# Tuning a nanobody against a Streptomyces STAS domain-containing protein

Target sequence: MNTQPSARVHSYEERGTFVVVVSGEFDMEEQELLLAAWGEAERRNLPVTAVDLSGVTFGDSSFIHGLSQGWLRHRDSGRKLVLAGPLHPRLEMLLDLTGVLEHFDTVASLADALTDSPEEPAG

Starting nanobody: EVQLVESGGGLVQAGGSLRLSCAASGRTFSILSMGWFRQAPGKERTFVARISWSDGSTYYADSVKGRFTISRDNAKNTVYLQMNSLKPEDTAIYYCAALAQEGEYYLEPYWGQGTQVTVSS

Co-folded model of the target and the binder:
């Protein structure tokens, strides 16, 4: 087992929103971590998942696939997946060119994702 | 490697039209999508339009929807941006971009050198 991965995926629940935080350089070895997070999101069946990408410094086709799978799973189950930035410029370019970015509701920060929860007004 | 060469920029009056072209060469079989970005003076480079190489689907930034059309010629590995109803706010250097699969899991973006579009009022 590798104890020093090039990327990290951490998840938790806050105010009825499932939060997935991704950081580091994401490649195929870390793809299963993101897919597992989507599985946990499905098991909890919360109406909103927020994925914080502000710590991602690199992504490849496995990262794009992982994000796309998350979007499809949430859409197919009637749940919302929100992308929280700010995004590194190179990552944003990659997401734009692959068409992934246009499918997400994007907010400027994780904090904004939590205040915009559709089930609880800010307060 | 992929090389991109833009052409078609220039000076045009507001309300006018321009058509940009971008020809790809090199390892073009690896291209997954092509698109256009633009950079106004003192601003960040921003997305304009993208076309998928596999199915031809297109996406546009809200600021250009209904005015700009991206298209492709698969045989020539060329993408076009038809820009109609141009506004002074469209003034920018327009960059062609391509996303290529460089290995089993590597995606590499490539940029052209840019072509200036200036829209006078």

The site on this STAS domain-containing protein is mostly helical. Target Met93, Leu94 and Leu97 form a hydrophobic patch, bordered by the charged Arg90, Asp96 and Glu102. Target Met28, Asp60 and Ser61 offer a second surface, which meets the nanobody's CDR3 loop.

All structures and binding outcomes here are computed predictions rather than measurements. Numbering runs sequentially along each chain, not by an antibody scheme, and residues belong to the nanobody unless marked as the target's. Each trial mutates the template, the best design so far.

## Trial 1: S33M, E104Y, Y105G, Y106E

Ser33 in CDR1 hydrogen-bonds to the backbone of target Leu97. In CDR3, Glu104 grazes target Ser61, Tyr105 rests on target Met28 and Asp60, and Tyr106 meets target Phe58.

The variant's predicted affinity, set against the template, comes out behind. No reliable pose emerges, so the loss of two aromatic contacts is only a possible cause.

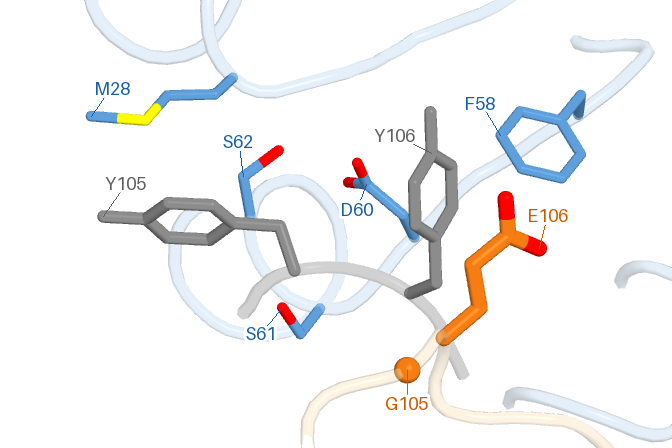
Y105G and Y106E overlaid on the template's pose near target Met28, Phe58 and Asp60, with old side chains gray, new ones orange and target residues blue. The close-ups each come from a single predicted structure, whose polar contacts are dashed; only those that persist from model to model count as bonds in the text.

## Trial 2: F29S, Y105T

Phe29 in CDR1 has no stable contact. Tyr105, besides its packing, shares a backbone-to-backbone hydrogen bond with target Ser61.

This variant is predicted to bind more strongly and becomes the template. Thr105 keeps that bond and adds hydrogen bonds to target Asp60 and Ser61, although Arg50 loses its bond to target Asp96. Ser29 makes no lasting contact, so the likelier contributor is threonine, whose short, hydroxyl-bearing side chain suits a nearby carboxylate.

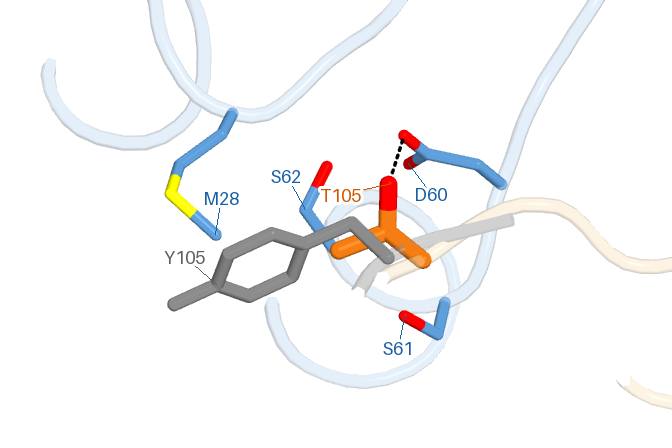
Y105T beside target Met28, Asp60 and Ser61.

## Trial 3: Y59F, L107P

Tyr59 in CDR2 lies against target Glu102, and Leu107 in CDR3 against target Ser61 and Leu94.

Introducing the pair sharply decreases predicted affinity, and the complex cannot be modelled confidently. Proline may distort CDR3, or the missing tyrosine hydroxyl may matter.

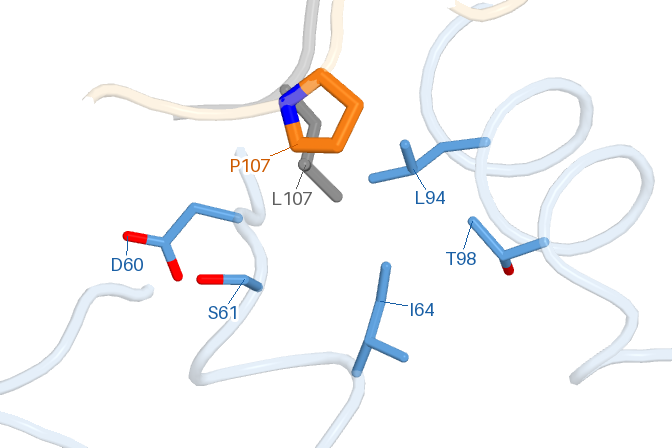
L107P among target Ser61, Ile64 and Leu94.

## Trial 4: Y106Q, L107Q

Tyr106 touches target Phe58 and hydrogen-bonds to target Arg90, while Leu107 spans target Ser61 and Leu94.

If both become glutamine, binding is expected to fall steeply. Gln106 only brushes target Asp60, and Gln107 retains just target Ser61. Arg50 regains its bond to target Asp96, which apparently cannot offset replacing two large packing groups with flexible amides.

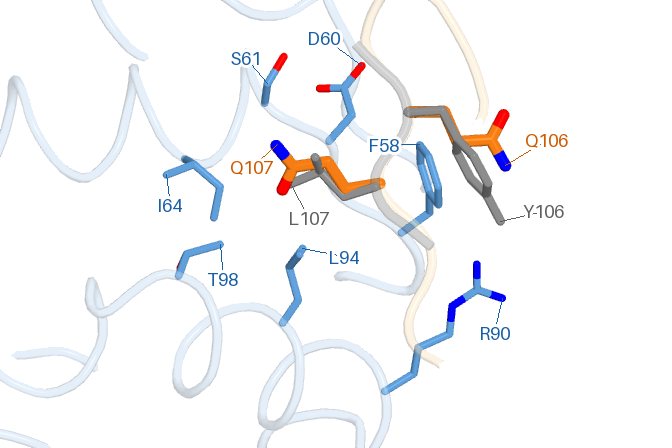
Y106Q and L107Q with target Phe58, Ser61, Arg90 and Leu94.

## Trial 5: T58P, T105Y, Y106R, P109F

Thr58 in CDR2 has no consistent partner. Thr105 bonds to target Asp60, Tyr106 contacts target Phe58 and Arg90, and Pro109 in CDR3 sits on target Arg90 and Met93.

What these mutations produce is essentially unaltered predicted binding, so the template stays. Phe109 additionally reaches target Leu94 and Leu97, but Tyr105 loses target Asp60, Arg106 finds no stable partner, and Leu107 leaves target Leu94. Gains and losses plausibly cancel.

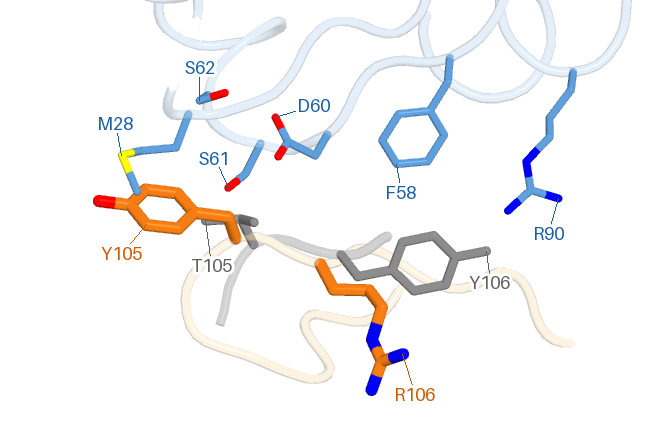
T105Y and Y106R near target Met28, Phe58, Asp60 and Arg90.

## Trial 6: R50S, P109E

Arg50 in CDR2 touches target Leu97 and forms a salt bridge with target Glu102. Pro109 rests against target Arg90 and Met93.

All told, the variant is predicted to bind more strongly, and both mutations are kept. Ser50 hydrogen-bonds to the backbone of target Asp96 and Leu97. Glu109 forms a salt bridge with target Arg90 while still touching target Met93. These polar contacts seem to outweigh the old salt bridge and some packing lost by Leu99 and Leu107.

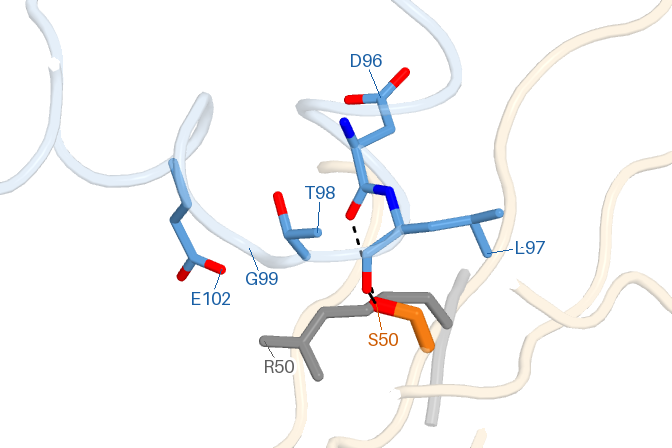
R50S beside target Asp96, Leu97 and Glu102.

## Trial 7: S33V, S50R, T105Y, E109P

Ser33 and Ser50 bond to the target backbone around Leu97, Thr105 to target Asp60, and Glu109 pairs with target Arg90.

Set against the template, this variant's computed affinity comes out far behind, with no dependable pose. Three mutations reverse accepted changes and valine removes another hydroxyl, so several polar anchors probably vanish together.

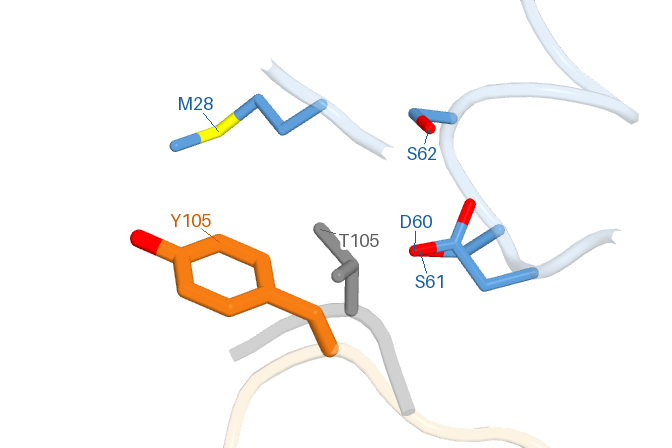
T105Y near target Met28, Asp60 and Ser61.

## Trial 8: G35N, A97Y

Gly35 in CDR1 and Ala97 in CDR3 both lightly touch target Leu97.

This variant is predicted to bind far more weakly than the template. Its placement is uncertain, but larger side chains may fill the space that target Leu97 needs.

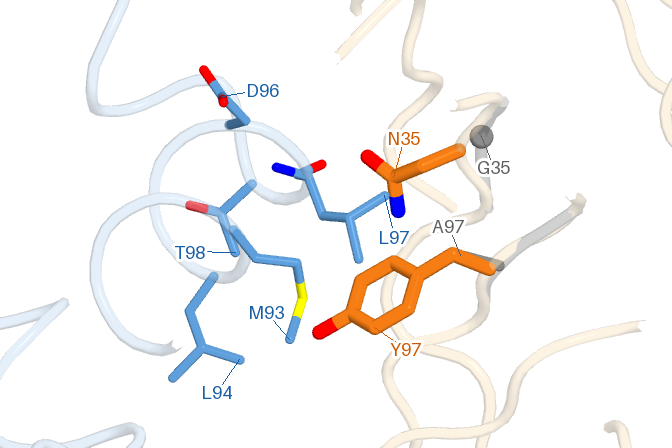
G35N and A97Y overlaid on the template's pose around target Met93 and Leu97.

## Trial 9: M34Q, S50D, Y59M, L107I

Met34 in CDR1 grazes target Leu97, and Ser50 bonds to the target backbone there. Tyr59 covers target Gly99 and Glu102, while Leu107 contacts target Asp60, Ser61 and Arg90.

Introducing these mutations greatly decreases predicted affinity and leaves the pose unresolved. One candidate cause is repulsion between Asp50 and the target's acidic Asp96 and Glu102.

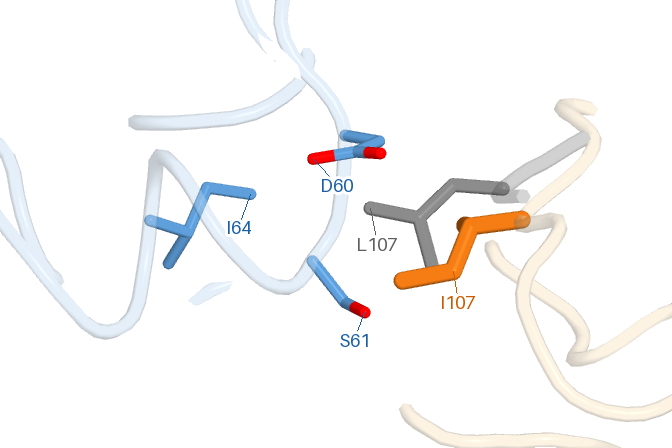
L107I overlaid on the template's pose near target Asp60, Ser61 and Ile64.

## Trial 10: S52T, T58P, A100S, E104L

Ser52 in CDR2 and Ala100 in CDR3 lack stable contacts. Thr58 brushes target Glu102, and Glu104 lies against target Met28.

If all four mutations are applied, binding is expected to go up, making this the new template. Leu104 keeps the contact with target Met28, Thr52 grazes target Thr98, and Leu99 regains target Leu97. Pro58 and Ser100 add no contacts. Leucine probably suits a nonpolar methionine better than glutamate does, though no variant isolates that effect.

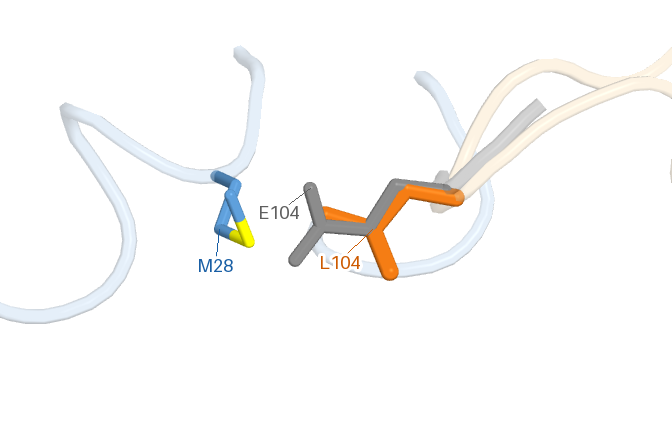
E104L beside target Met28.

## Trial 11: S50M, Y59F, T105I, L107K

Ser50 bonds to target Asp96 and Leu97, and Thr105 to target Asp60. Tyr59 meets target Gly99 and Glu102, and Leu107's partners include target Leu94 and Arg90.

What this set produces is much weaker predicted binding, without a trustworthy pose. Three hydroxyls disappear and a positive charge arrives near target Arg90, and any of these could contribute.

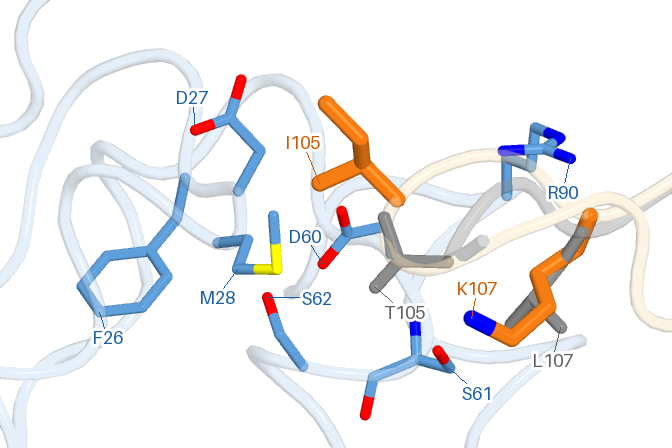
T105I and L107K overlaid on the template's pose near target Met28, Asp60 and Arg90.

## Trial 12: S33E, G35D, S50D, Y59I

Ser33, Gly35 and Ser50 gather around target Leu97, while Tyr59 lies over target Gly99 and Glu102.

All told, the variant binds far more weakly in the prediction, and no clear pose forms. Three new carboxylates are probably a poor match for a hydrophobic residue flanked by acids.

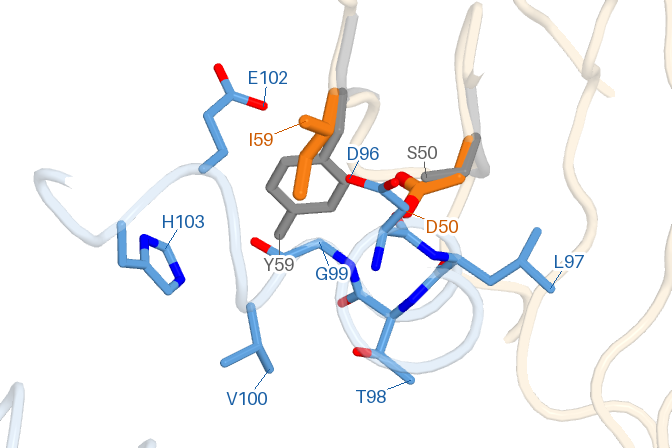
S50D and Y59I overlaid on the template's pose near target Asp96, Leu97 and Glu102.

## Trial 13: S33F, G35D

Ser33 bonds to the backbone of target Leu97, a residue that Gly35 just reaches.

The variant's predicted affinity comes out well behind the template's. With no reliable structure, crowding by phenylalanine, a lost hydrogen bond and a buried charge all remain possible explanations.

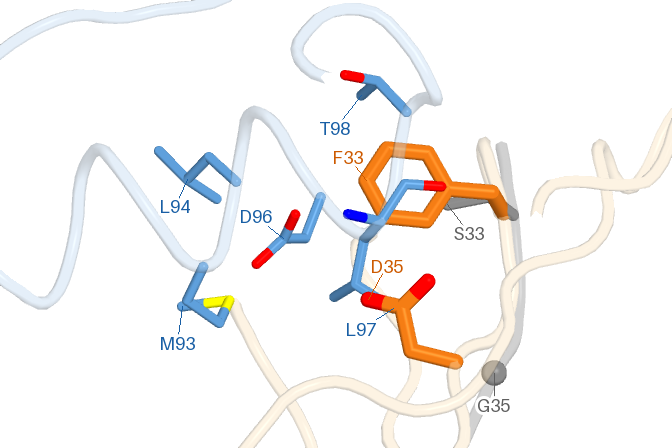
S33F and G35D overlaid on the template's pose around target Asp96, Leu97 and Thr98.

## Trial 14: T52V, Y59D

Thr52 skims target Thr98, and Tyr59 rests on target Gly99 and Glu102.

This variant is expected to bind much more weakly than the template and cannot be placed with confidence. Aspartate lacks the ring's packing surface and may repel target Glu102.

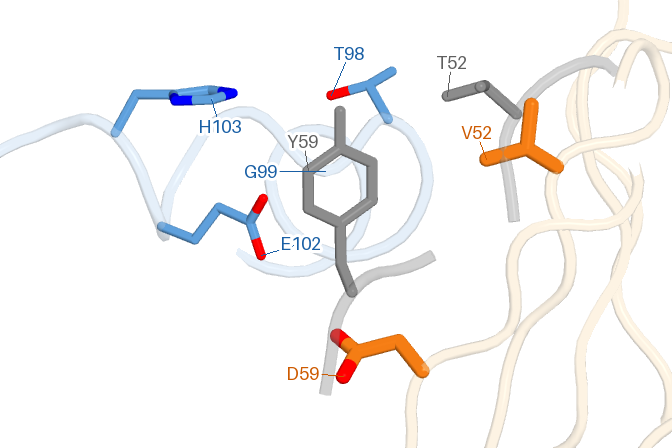
T52V and Y59D near target Thr98, Gly99 and Glu102.

## Trial 15: M34V, E108W

Met34 makes only marginal contact with target Leu97, as does Glu108 in CDR3 with target Arg90.

Introducing both mutations severely decreases computed affinity and yields no convincing pose. Such light contacts do not explain the drop, though altered loop support or a lost attraction to target Arg90 might.

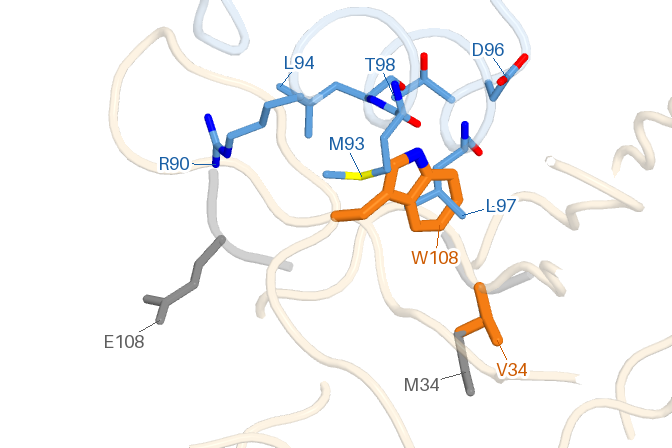
M34V and E108W overlaid on the template's pose near target Arg90 and Leu97.

## Trial 16: T52N, L99F, Q101N, T105N

Thr52 grazes target Thr98. In CDR3, Leu99 presses against target Leu94 and Leu97, Gln101 brushes target Ser61, and Thr105 engages target Met28, Asp60 and Ser61.

If these mutations are applied, binding is predicted to drop sharply. The pose is uncertain, but the altered shapes at 99 and 105, the two better-connected positions, are plausible causes.

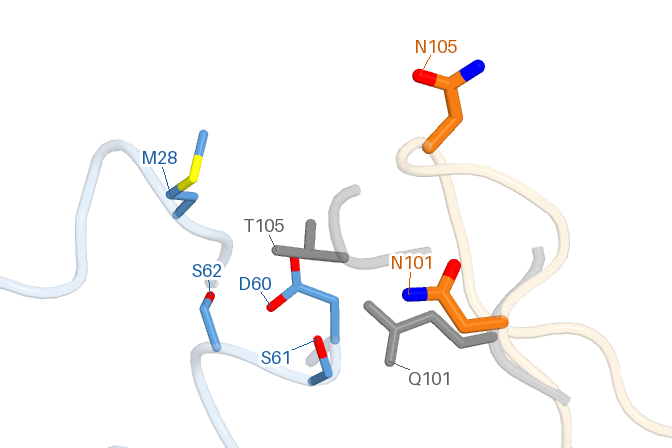
Q101N and T105N overlaid on the template's pose near target Met28, Asp60 and Ser61.

## Trial 17: Y59I, L104I

Tyr59 covers target Gly99 and Glu102, and Leu104 touches target Met28.

What the two isoleucines produce is weaker predicted binding. Ile104 still meets target Met28 and Thr105 gains target Ser62, but Ile59 retains only target Gly99. Its shorter reach is the likelier cost.

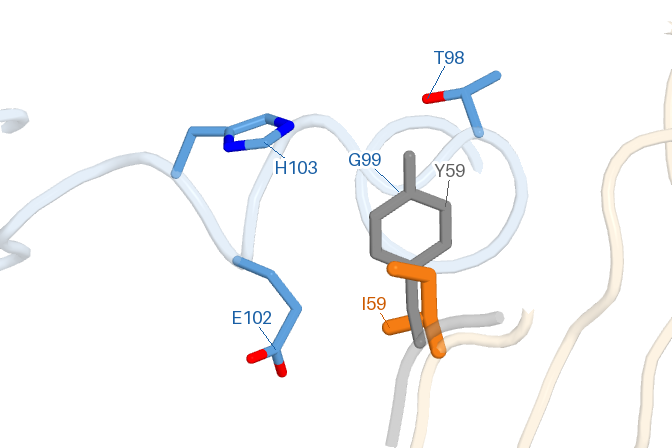
Y59I beside target Gly99 and Glu102.

## Trial 18: M34F, T105Y

Met34 lightly touches target Leu97, while Thr105 contacts target Met28 and hydrogen-bonds to target Asp60 and Ser61.

All told, the variant is predicted to bind more weakly. Phe34 still only grazes target Leu97, and Tyr105 keeps target Met28 and Ser61 but loses target Asp60. This supports the inference that threonine's hydrogen bond matters, although Phe34 may share the cost.

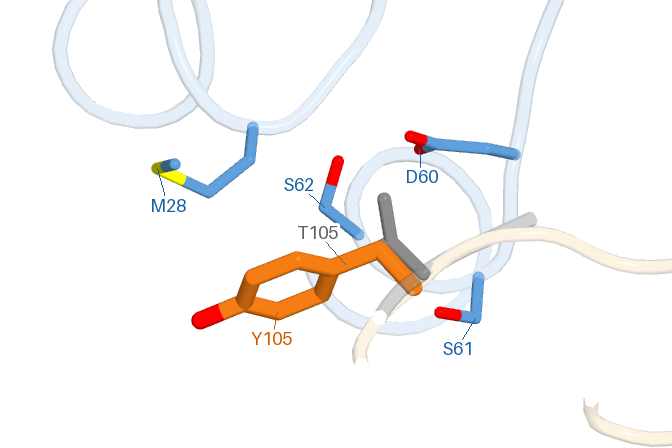
T105Y with target Met28, Asp60 and Ser61.

## The final design

The best design is the template from trial 10, carrying F29S, R50S, S52T, T58P, A100S, E104L, Y105T and P109E. It is predicted to bind far better than the starting nanobody, with moderate confidence in its interface.

Final sequence: EVQLVESGGGLVQAGGSLRLSCAASGRTSSILSMGWFRQAPGKERTFVASITWSDGSPYYADSVKGRFTISRDNAKNTVYLQMNSLKPEDTAIYYCAALSQEGLTYLEEYWGQGTQVTVSS

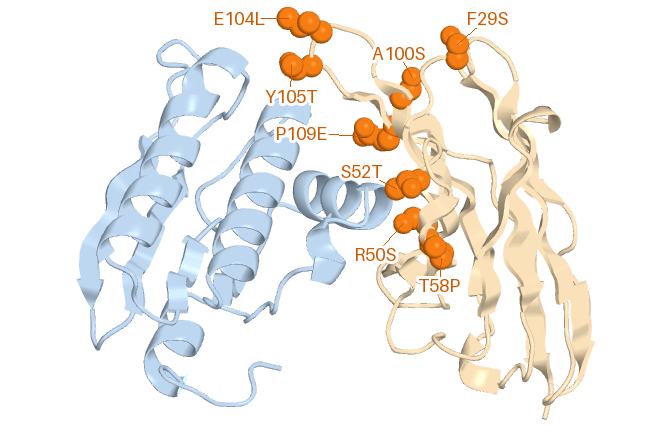
The final complex, with the target pale blue, the nanobody pale orange and side chains that differ from the start as orange spheres.

## What this target wants from a binder

The predictions favor hydrophobic cover for target Met93, Leu94 and Leu97, supplied by framework Phe37 and Trp111 together with Ala97, Leu99 and Leu107. Around target Leu97 they favor small residues: glycine at 35, alanine at 97, and serines at 33 and 50 that bond to the target backbone.

At the edges, the favored partners are Thr105 for target Asp60 and Ser61, Leu104 for target Met28, Glu109 for target Arg90, and Tyr59 for target Gly99 and Glu102. In the framework, Phe47 lies against target Asp96 and Lys65 forms a salt bridge with target Glu102.

The predictions disfavor bulk at 33, 35 and 97, acids at 33, 35, 50 and 59, and replacing Tyr59 or Leu107. Because every trial combines mutations, each of these single-position preferences remains an inference.